# Designing a nanobody against a RelE/StbE toxin

The starting design is a nanobody (VHH) modeled with all three CDR loops against its target, a RelE/StbE family addiction module toxin from Sporomusaceae. All structures and binding outcomes here are computed, and none has been tested experimentally.

Target sequence: MSWKVKLSDQVVKQLKKIDPVAREMLLTYLEQRIEGSADPRRYGEPLKGNLSGYWRYRIGQYRLLCEIEDIEDNEVTVYVIAIGHRREIYYR

Starting nanobody: QVQLQESGGGLVQAGGSLRLSCAASGSISSAWRMGWYRQAPGKQRELVAAIRSNGDTSYANSVKGRFTISRDNAANTVYLQMNSLKPEDTAVYYCNVKLVPNPDEAYEYWGQGTQVTVSS

Predicted structure:
């Protein structure tokens, strides 16, 4: 089973605006903990309530809102929908 | 607020084709995913195809090579071209739109569904 990370258009735009050091930290996390891991779900948490079906990763002061899509037999995709800061309501 | 209007369902012989349409009204500027699900009697609803704002598409294994999802950005419409239809494709097909979650509004919308029936 392989894991792939894909970024929404919003996330690509957000990364361009984030401090370069933080951006490198976030990209390194995606490569090492999600694509490079045997089980990336261990490093994140499923959300509940009105966000049921979504997944969240905490990386320093940042949060990645994701959807995990397991449609293909040998491949699981983590689609990063949005980046938020821990002080924001949806990203605490 | 988003409203979804589906069309194109119906009765078709095995081997035939149908094209489903889902027109979205209202603001979908923050939509990151649009797609089609289906539910046959006695089965769970399953994803058929999805298209994301960056153009990436996903398909259920059972429909790969036969179904094609596309969208017309100017018309705010997503399409499902269904070729080489089989009786097992018989189901109610639902349009789905997902916006980026926002505390001020709903961020997932469903159509009412359209029946597709494939006779042998």
């Amino acid at each position: 089973m392989s894991w792939k990370v894909k970024l929404s258009d919003q996330v690509v735009k957000q990364l361009k605006k984030i401090d370069p050091v933080a951006r490198e930290m976030l990209l390194t996390y995606l490569e090492q903990r999600i694509e490079g891991s045997a089980d990336p779900r261990r490093y994140g948490e499923p959300l509940k309530g009105n966000l049921s079906g979504y997944w969240r990763y905490r990386i320093g002061q940042y949060r990645l809102l994701c959807e995990i899509e397991d449609i293909e037999d040998n491949e699981v995709t983590v689609y990063v929908i949005a980046i938020g800061h821990r002080r924001e309501i949806y990203y605490r | 607020q988003v409203q979804l209007q589906e069309s194109g369902g119906g009765l078709v012989q095995a081997g035939g084709s149908l094209r489903l349409s889902c027109a979205a009204s209202g603001s979908i500027s923050s939509a990151w995913r649009m797609g089609w699900y289906r539910q046959a009697p006695g089965k769970q609803r399953e994803l058929v195809a999805a298209i994301r704002s960056n153009g990436d598409t996903s398909y259920a294994n059972s429909v790969k090579g036969r179904f094609t999802i596309s969208r017309d950005n100017a018309a705010n419409t997503v399409y499902l071209q269904m070729n080489s239809l089989k009786p097992e494709d018989t189901a109610v097909y639902y349009c789905n739109v997902k916006l980026v979650p926002n505390p001020d509004e709903a961020y997932e919308y469903w159509g009412q569904g359209t029946q597709v029936t494939v006779s042998s």

Numbering is sequential along each chain, with no antibody scheme. In the binder's CDR1, W32 rests on target Y54, E67 and I81, and R33 pairs with target E67. In CDR2, R52 and S58 engage target E69, while D56 pairs with target K6. CDR3 reaches target L51, E67, I81 and Y90, among others.

Each round makes substitutions in the template, the best design so far, initially this nanobody.

## Round 1

Q: Does S53G+D56E do anything to predicted binding?

A: Yes, it weakens it. In CDR2, S53 only grazes target D9, while D56 forms a salt bridge with target K6. The variant cannot be placed reliably. Glutamate keeps the charge but lengthens the reach, and glycine loosens the backbone, so either could be responsible.

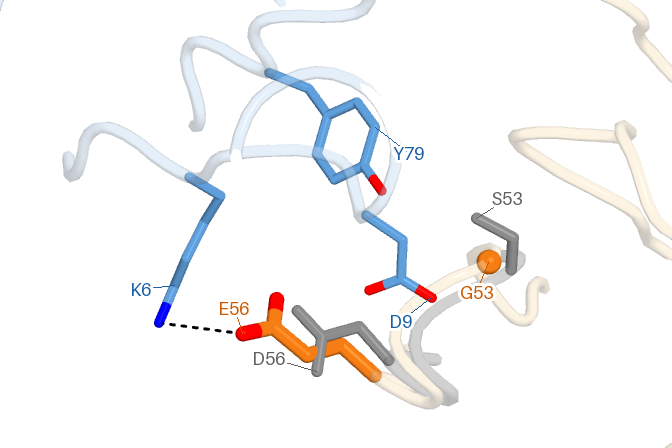
S53G+D56E near target K6, D9 and Y79, with old side chains gray, new ones orange and target residues blue. Each close-up shows one of several predicted models, with close polar atoms joined by dashes; only those that persist from model to model count as bonds in the text.

## Round 2

Q: Rank D56W against the template: which is predicted to bind more strongly?

A: The template. Tryptophan removes this CDR2 position's salt bridge to target K6, and no dependable binding arrangement emerges. In this setting, the ring may not make up for the lost charge pair.

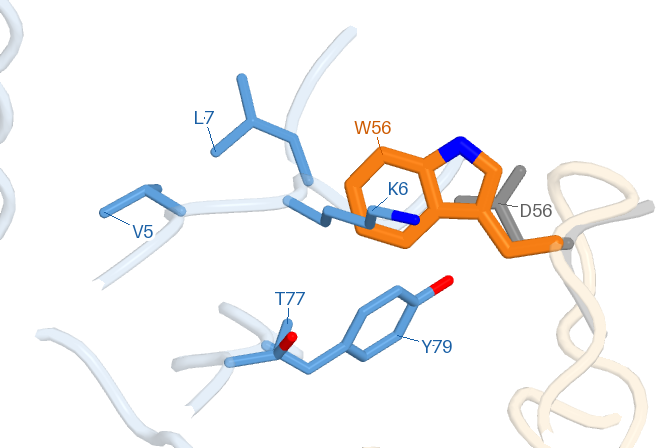
D56W laid onto the earlier pose, near target K6, L7 and Y79.

## Round 3

Q: Does P103R+Y107F hurt or help predicted binding?

A: It hurts. In CDR3, P103 lies against target Y90, and Y107 touches target N50, L51 and Y54, hydrogen-bonding to the backbone of the first two. The variant's placement is uncertain. Losing proline's rigidity or tyrosine's hydroxyl could each matter.

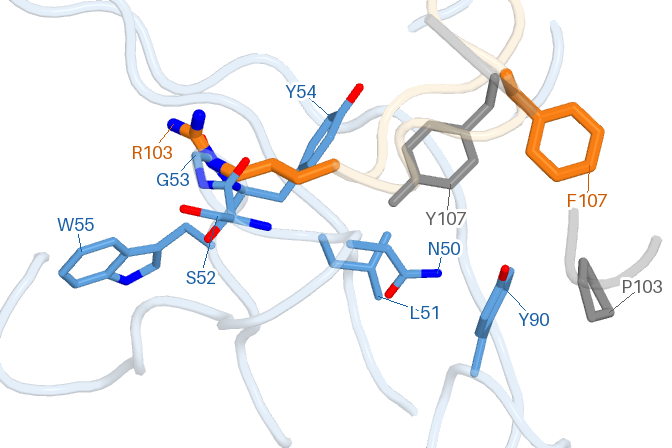
P103R+Y107F laid onto the earlier pose, near target N50, L51, Y54 and Y90.

## Round 4

Q: Does A106Y change predicted binding at all?

A: Yes, it strengthens it. A106 in CDR3 has no lasting contact, whereas tyrosine reaches target L51, plausibly covering exposed hydrophobic surface. The binder also shifts. Its W32 gains contact with target S8 and a hydrogen bond to E67, and its V100 backbone bonds to target Q10. Meanwhile binder K98 loses its salt bridge to target E67, and binder P101 leaves target L51 and L65. This variant becomes the template.

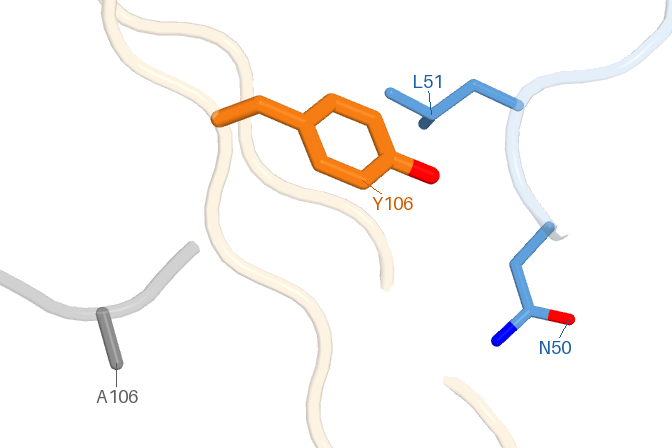
A106Y near target N50 and L51, with the old binder laid onto the new pose.

## Round 5

Q: Which should bind more strongly, E108S or the template?

A: The template is predicted to. Both glutamate and serine at this CDR3 position only brush target N50, so local contacts do not explain the decline. Elsewhere, the binder's V100 loses its backbone hydrogen bond to target Q10.

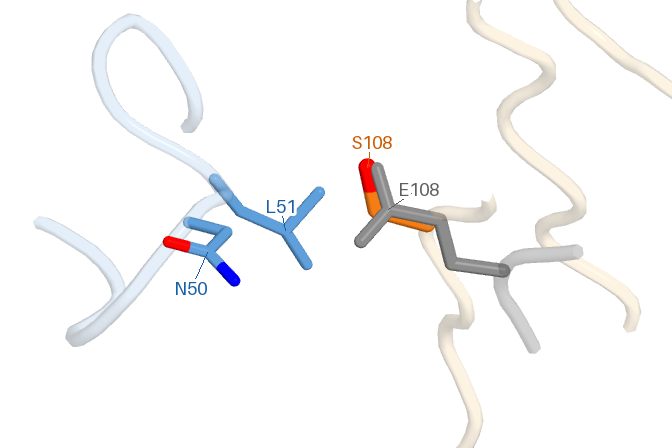
E108S near target N50 and L51.

## Round 6

Q: Is D56W+Y106F expected to hurt or help binding?

A: It helps. In CDR2, D56 gives up its salt bridge to target K6 and hydrogen bond to Y79, and tryptophan lies across K6, L7 and Y79. In CDR3, F106 extends tyrosine's contact with target L51 to L47 and Y54. Binder N102 and P103 gain contact with target Y90, while backbone bonds to target Q10 disappear.

Broader nonpolar contact may explain the gain, but neither substitution can take sole credit. D56W alone fares worse in round 2, so its partner or the shifted pose may matter. Both substitutions enter the template.

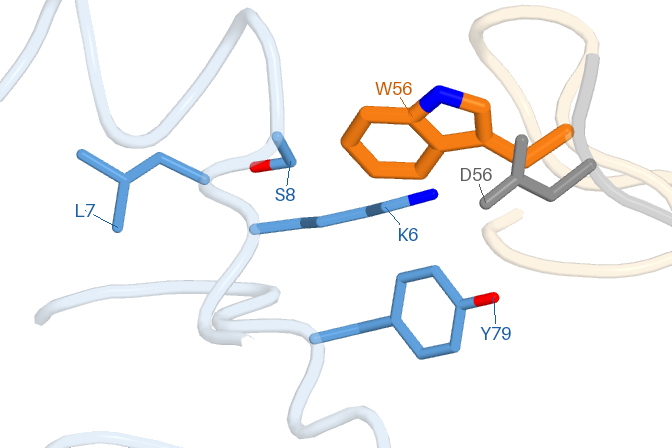
D56W near target K6, L7, S8 and Y79.

## Round 7

Q: Does P103Q+D104L affect predicted binding?

A: Yes, it weakens it greatly. In CDR3, P103 sits against target A82, I83, G84 and Y90, its backbone bonding to target R56. Glutamine retains only I83 and G84, adding a hydrogen bond to the I83 backbone. D104 pairs with target R63 and touches Y90, whereas leucine meets only target I89. The lost charge pair and a looser loop are both plausible causes.

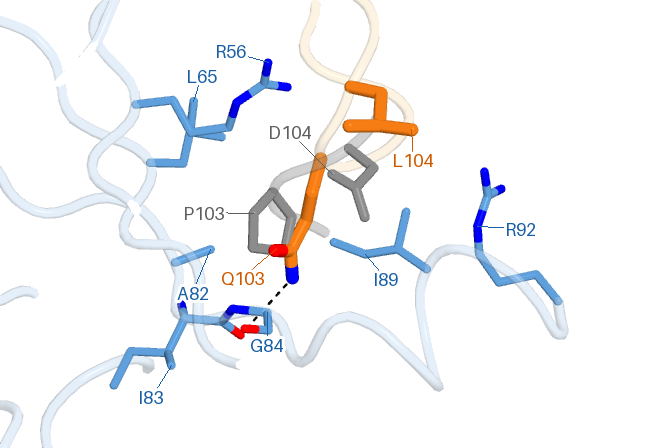
P103Q+D104L near target R56, A82, I83, G84 and I89.

## Round 8

Q: How does S58I rank against the template in predicted binding?

A: The template appears stronger. S58 in CDR2 hydrogen-bonds to target E69, while isoleucine merely skims E69 and I71. A nonpolar side chain cannot satisfy that carboxylate, which likely contributes. Contacts with target L7 and Y90 also lapse.

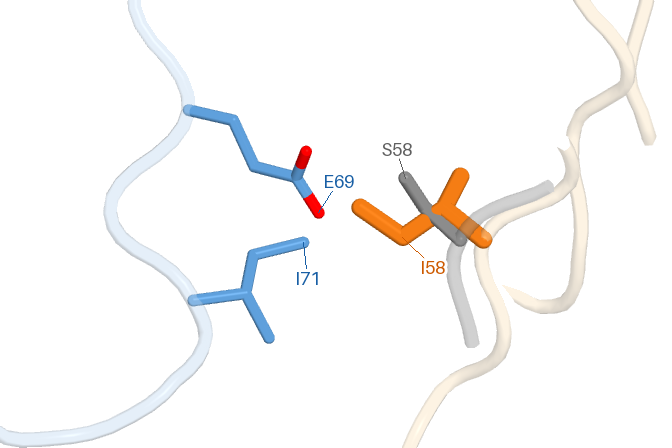
S58I near target E69 and I71.

## Round 9

Q: Would W56Y+S58A hurt or help binding, as modeled?

A: It hurts badly. In CDR2, the smaller ring of Y56 keeps target K6 and Y79 but misses L7, and alanine drops the serine's hydrogen bond to target E69. Binder R33 gains a salt bridge to E69, apparently without compensating. The two substitutions' shares cannot be separated.

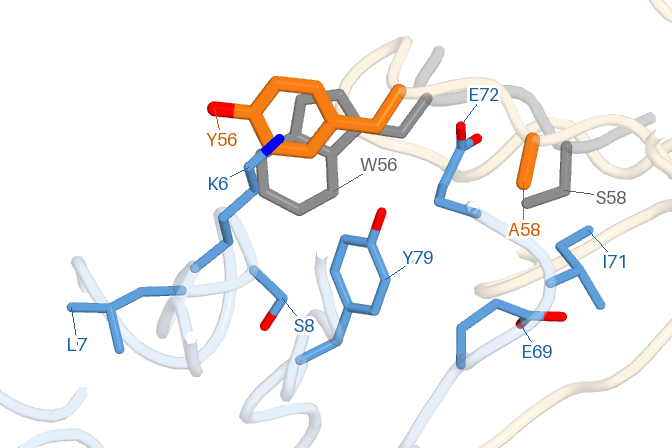
W56Y+S58A near target K6, L7, E69 and Y79.

## Round 10

Q: Does D104G do anything to predicted binding?

A: Yes, it weakens it sharply. D104 in CDR3 pairs with target R63 and touches Y90; with glycine, the binder finds no convincing position. Together with round 7, this suggests that the carboxylate anchors the loop, though glycine's flexibility may also count.

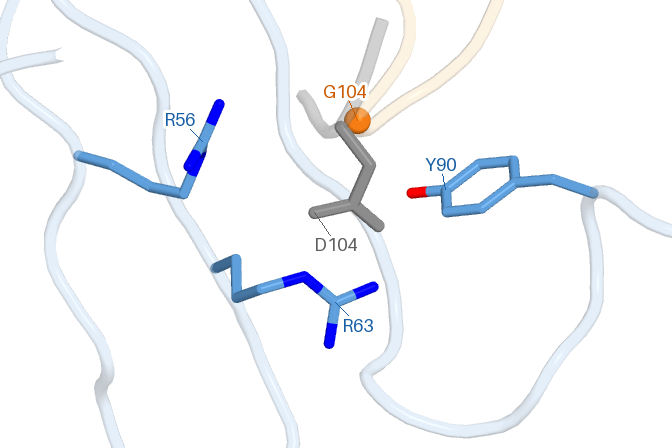
D104G laid onto the earlier pose, near target R56, R63 and Y90.

## Round 11

Q: Between R33H+P103F and the template, which is the stronger predicted binder?

A: The template. In CDR1, histidine loses arginine's salt bridge to target E67. In CDR3, F103 keeps target A82, I83 and G84 and spreads onto R63, L64 and L65, but gives up Y90 and the backbone bond to R56. The wider contact may not repay the lost polar links.

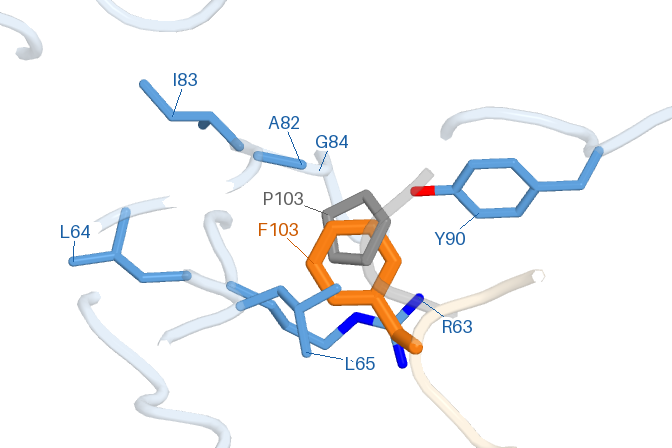
P103F near target R63, L64, L65, A82, I83 and G84.

## Round 12

Q: Does F106K hurt or help the expected binding?

A: It hurts severely. F106 in CDR3 nestles among target L47, L51 and Y54, and the lysine variant has no trustworthy placement. A charged amine is probably a poor fit for this hydrophobic patch.

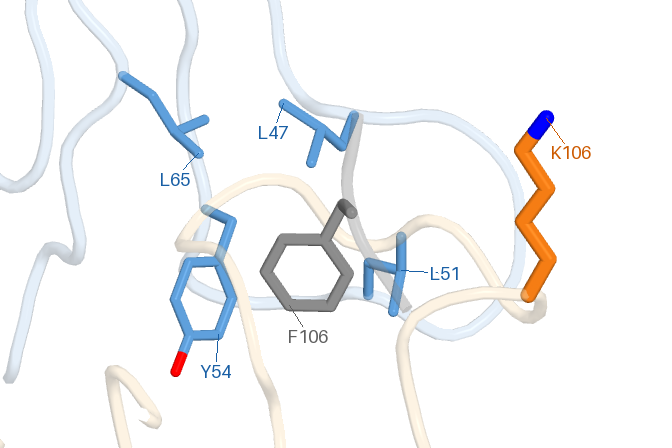
F106K laid onto the earlier pose, near target L47, L51, Y54 and L65.

## Round 13

Q: Does R52K+E108K alter predicted binding?

A: Yes, it weakens it greatly. R52 in CDR2 bridges target E67 and E69 and leans on Y79, while E108 in CDR3 only brushes target N50 and L51. The variant's position is unresolved. Lysine may be unable to span two carboxylates as arginine does, but the charge reversal at 108 could also contribute.

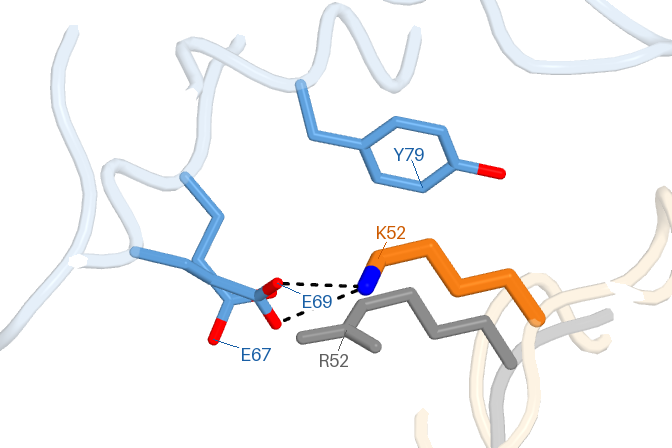
R52K near target E67, E69 and Y79.

## Round 14

Q: Rank W56N+P103S against the template: which is expected to bind better?

A: The template, by a wide margin. The substitutions remove the CDR2 ring covering target K6, L7 and Y79 and the CDR3 proline beside target A82, I83 and G84. No reliable complex results. Small polar residues likely offer too little packing at one or both sites.

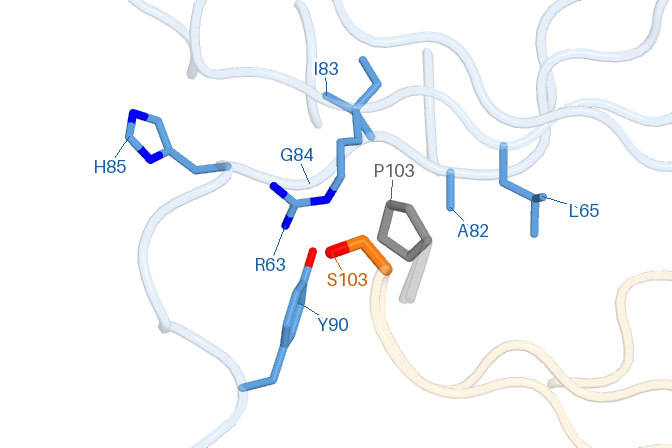
P103S laid onto the earlier pose, near target A82, I83, G84 and Y90.

## Round 15

Q: Is K98I predicted to hurt or help binding?

A: It helps. K98 in CDR3, without its salt bridge since round 4, rests on target Y54. Isoleucine keeps that contact and adds target L51, although binder F106 loses L51. Binder R33 also settles against target E67. Replacing an unpaired charge beside a hydrophobic patch plausibly explains the gain. K98I joins the template.

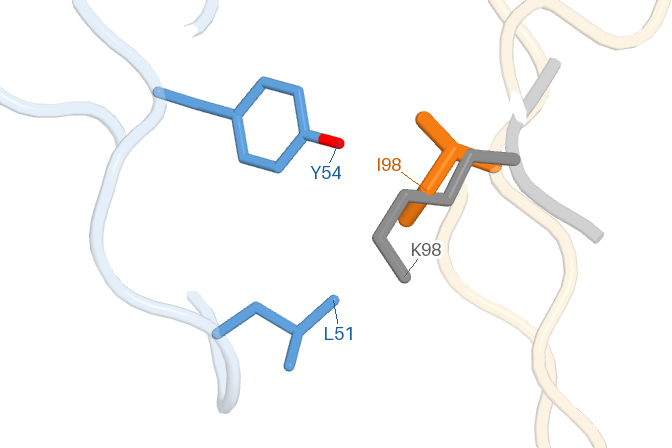
K98I near target L51 and Y54.

## Round 16

Q: Does S58R make any difference to predicted binding?

A: Yes, it weakens it. In CDR2, arginine lies against target E69 without forming a salt bridge, and serine's hydrogen bond is gone. Binder R33 also loses its packing against target E67. As with isoleucine and alanine, the missing bond seems to matter.

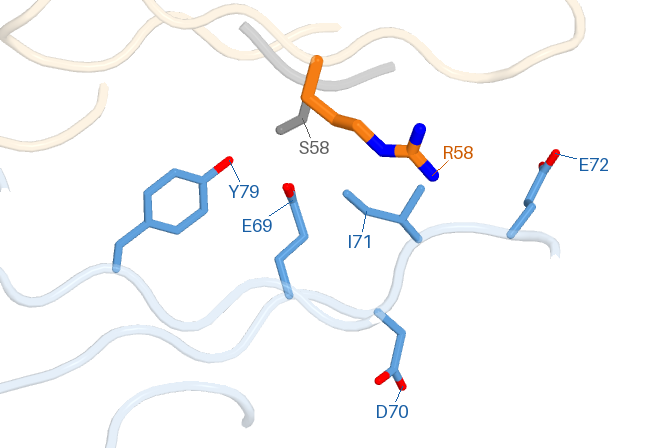
S58R near target E69, I71 and Y79.

## The final design

The best design is the round 15 variant, D56W+K98I+A106F relative to the start. It is predicted to bind far better than the starting nanobody, with moderate confidence in the modeled interface.

Final sequence: QVQLQESGGGLVQAGGSLRLSCAASGSISSAWRMGWYRQAPGKQRELVAAIRSNGWTSYANSVKGRFTISRDNAANTVYLQMNSLKPEDTAVYYCNVILVPNPDEFYEYWGQGTQVTVSS

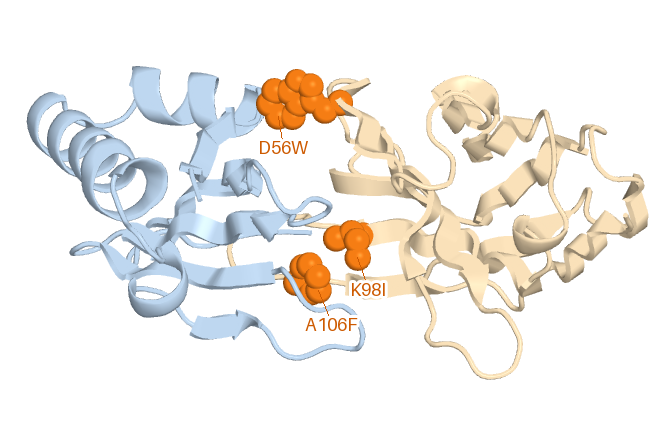
The final complex, with the target pale blue, the binder pale orange and side chains that differ from the start as orange spheres.

## What this target wants

The predictions favor nonpolar side chains over target L47, L51 and Y54: an aromatic at binder position 106 and isoleucine at 98, with framework Y37 and W110 also touching L51. Binder W32 and V100 cover target I81. Tryptophan at 56 suits target K6, L7 and Y79, though its only gain comes alongside F106.

Around this packing, the models favor precise polar partners: binder R33 and R52 for target E67, R52 and the small hydroxyl of S58 for E69, and D104 for R63. Binder P103 and E108 also appear worth keeping. The evidence for R33, R52 and P103 comes only from paired substitutions.

The predictions argue against lysine on the hydrophobic patch, removing the acid at 104, and trading serine's hydrogen bond at 58 for bulk or charge.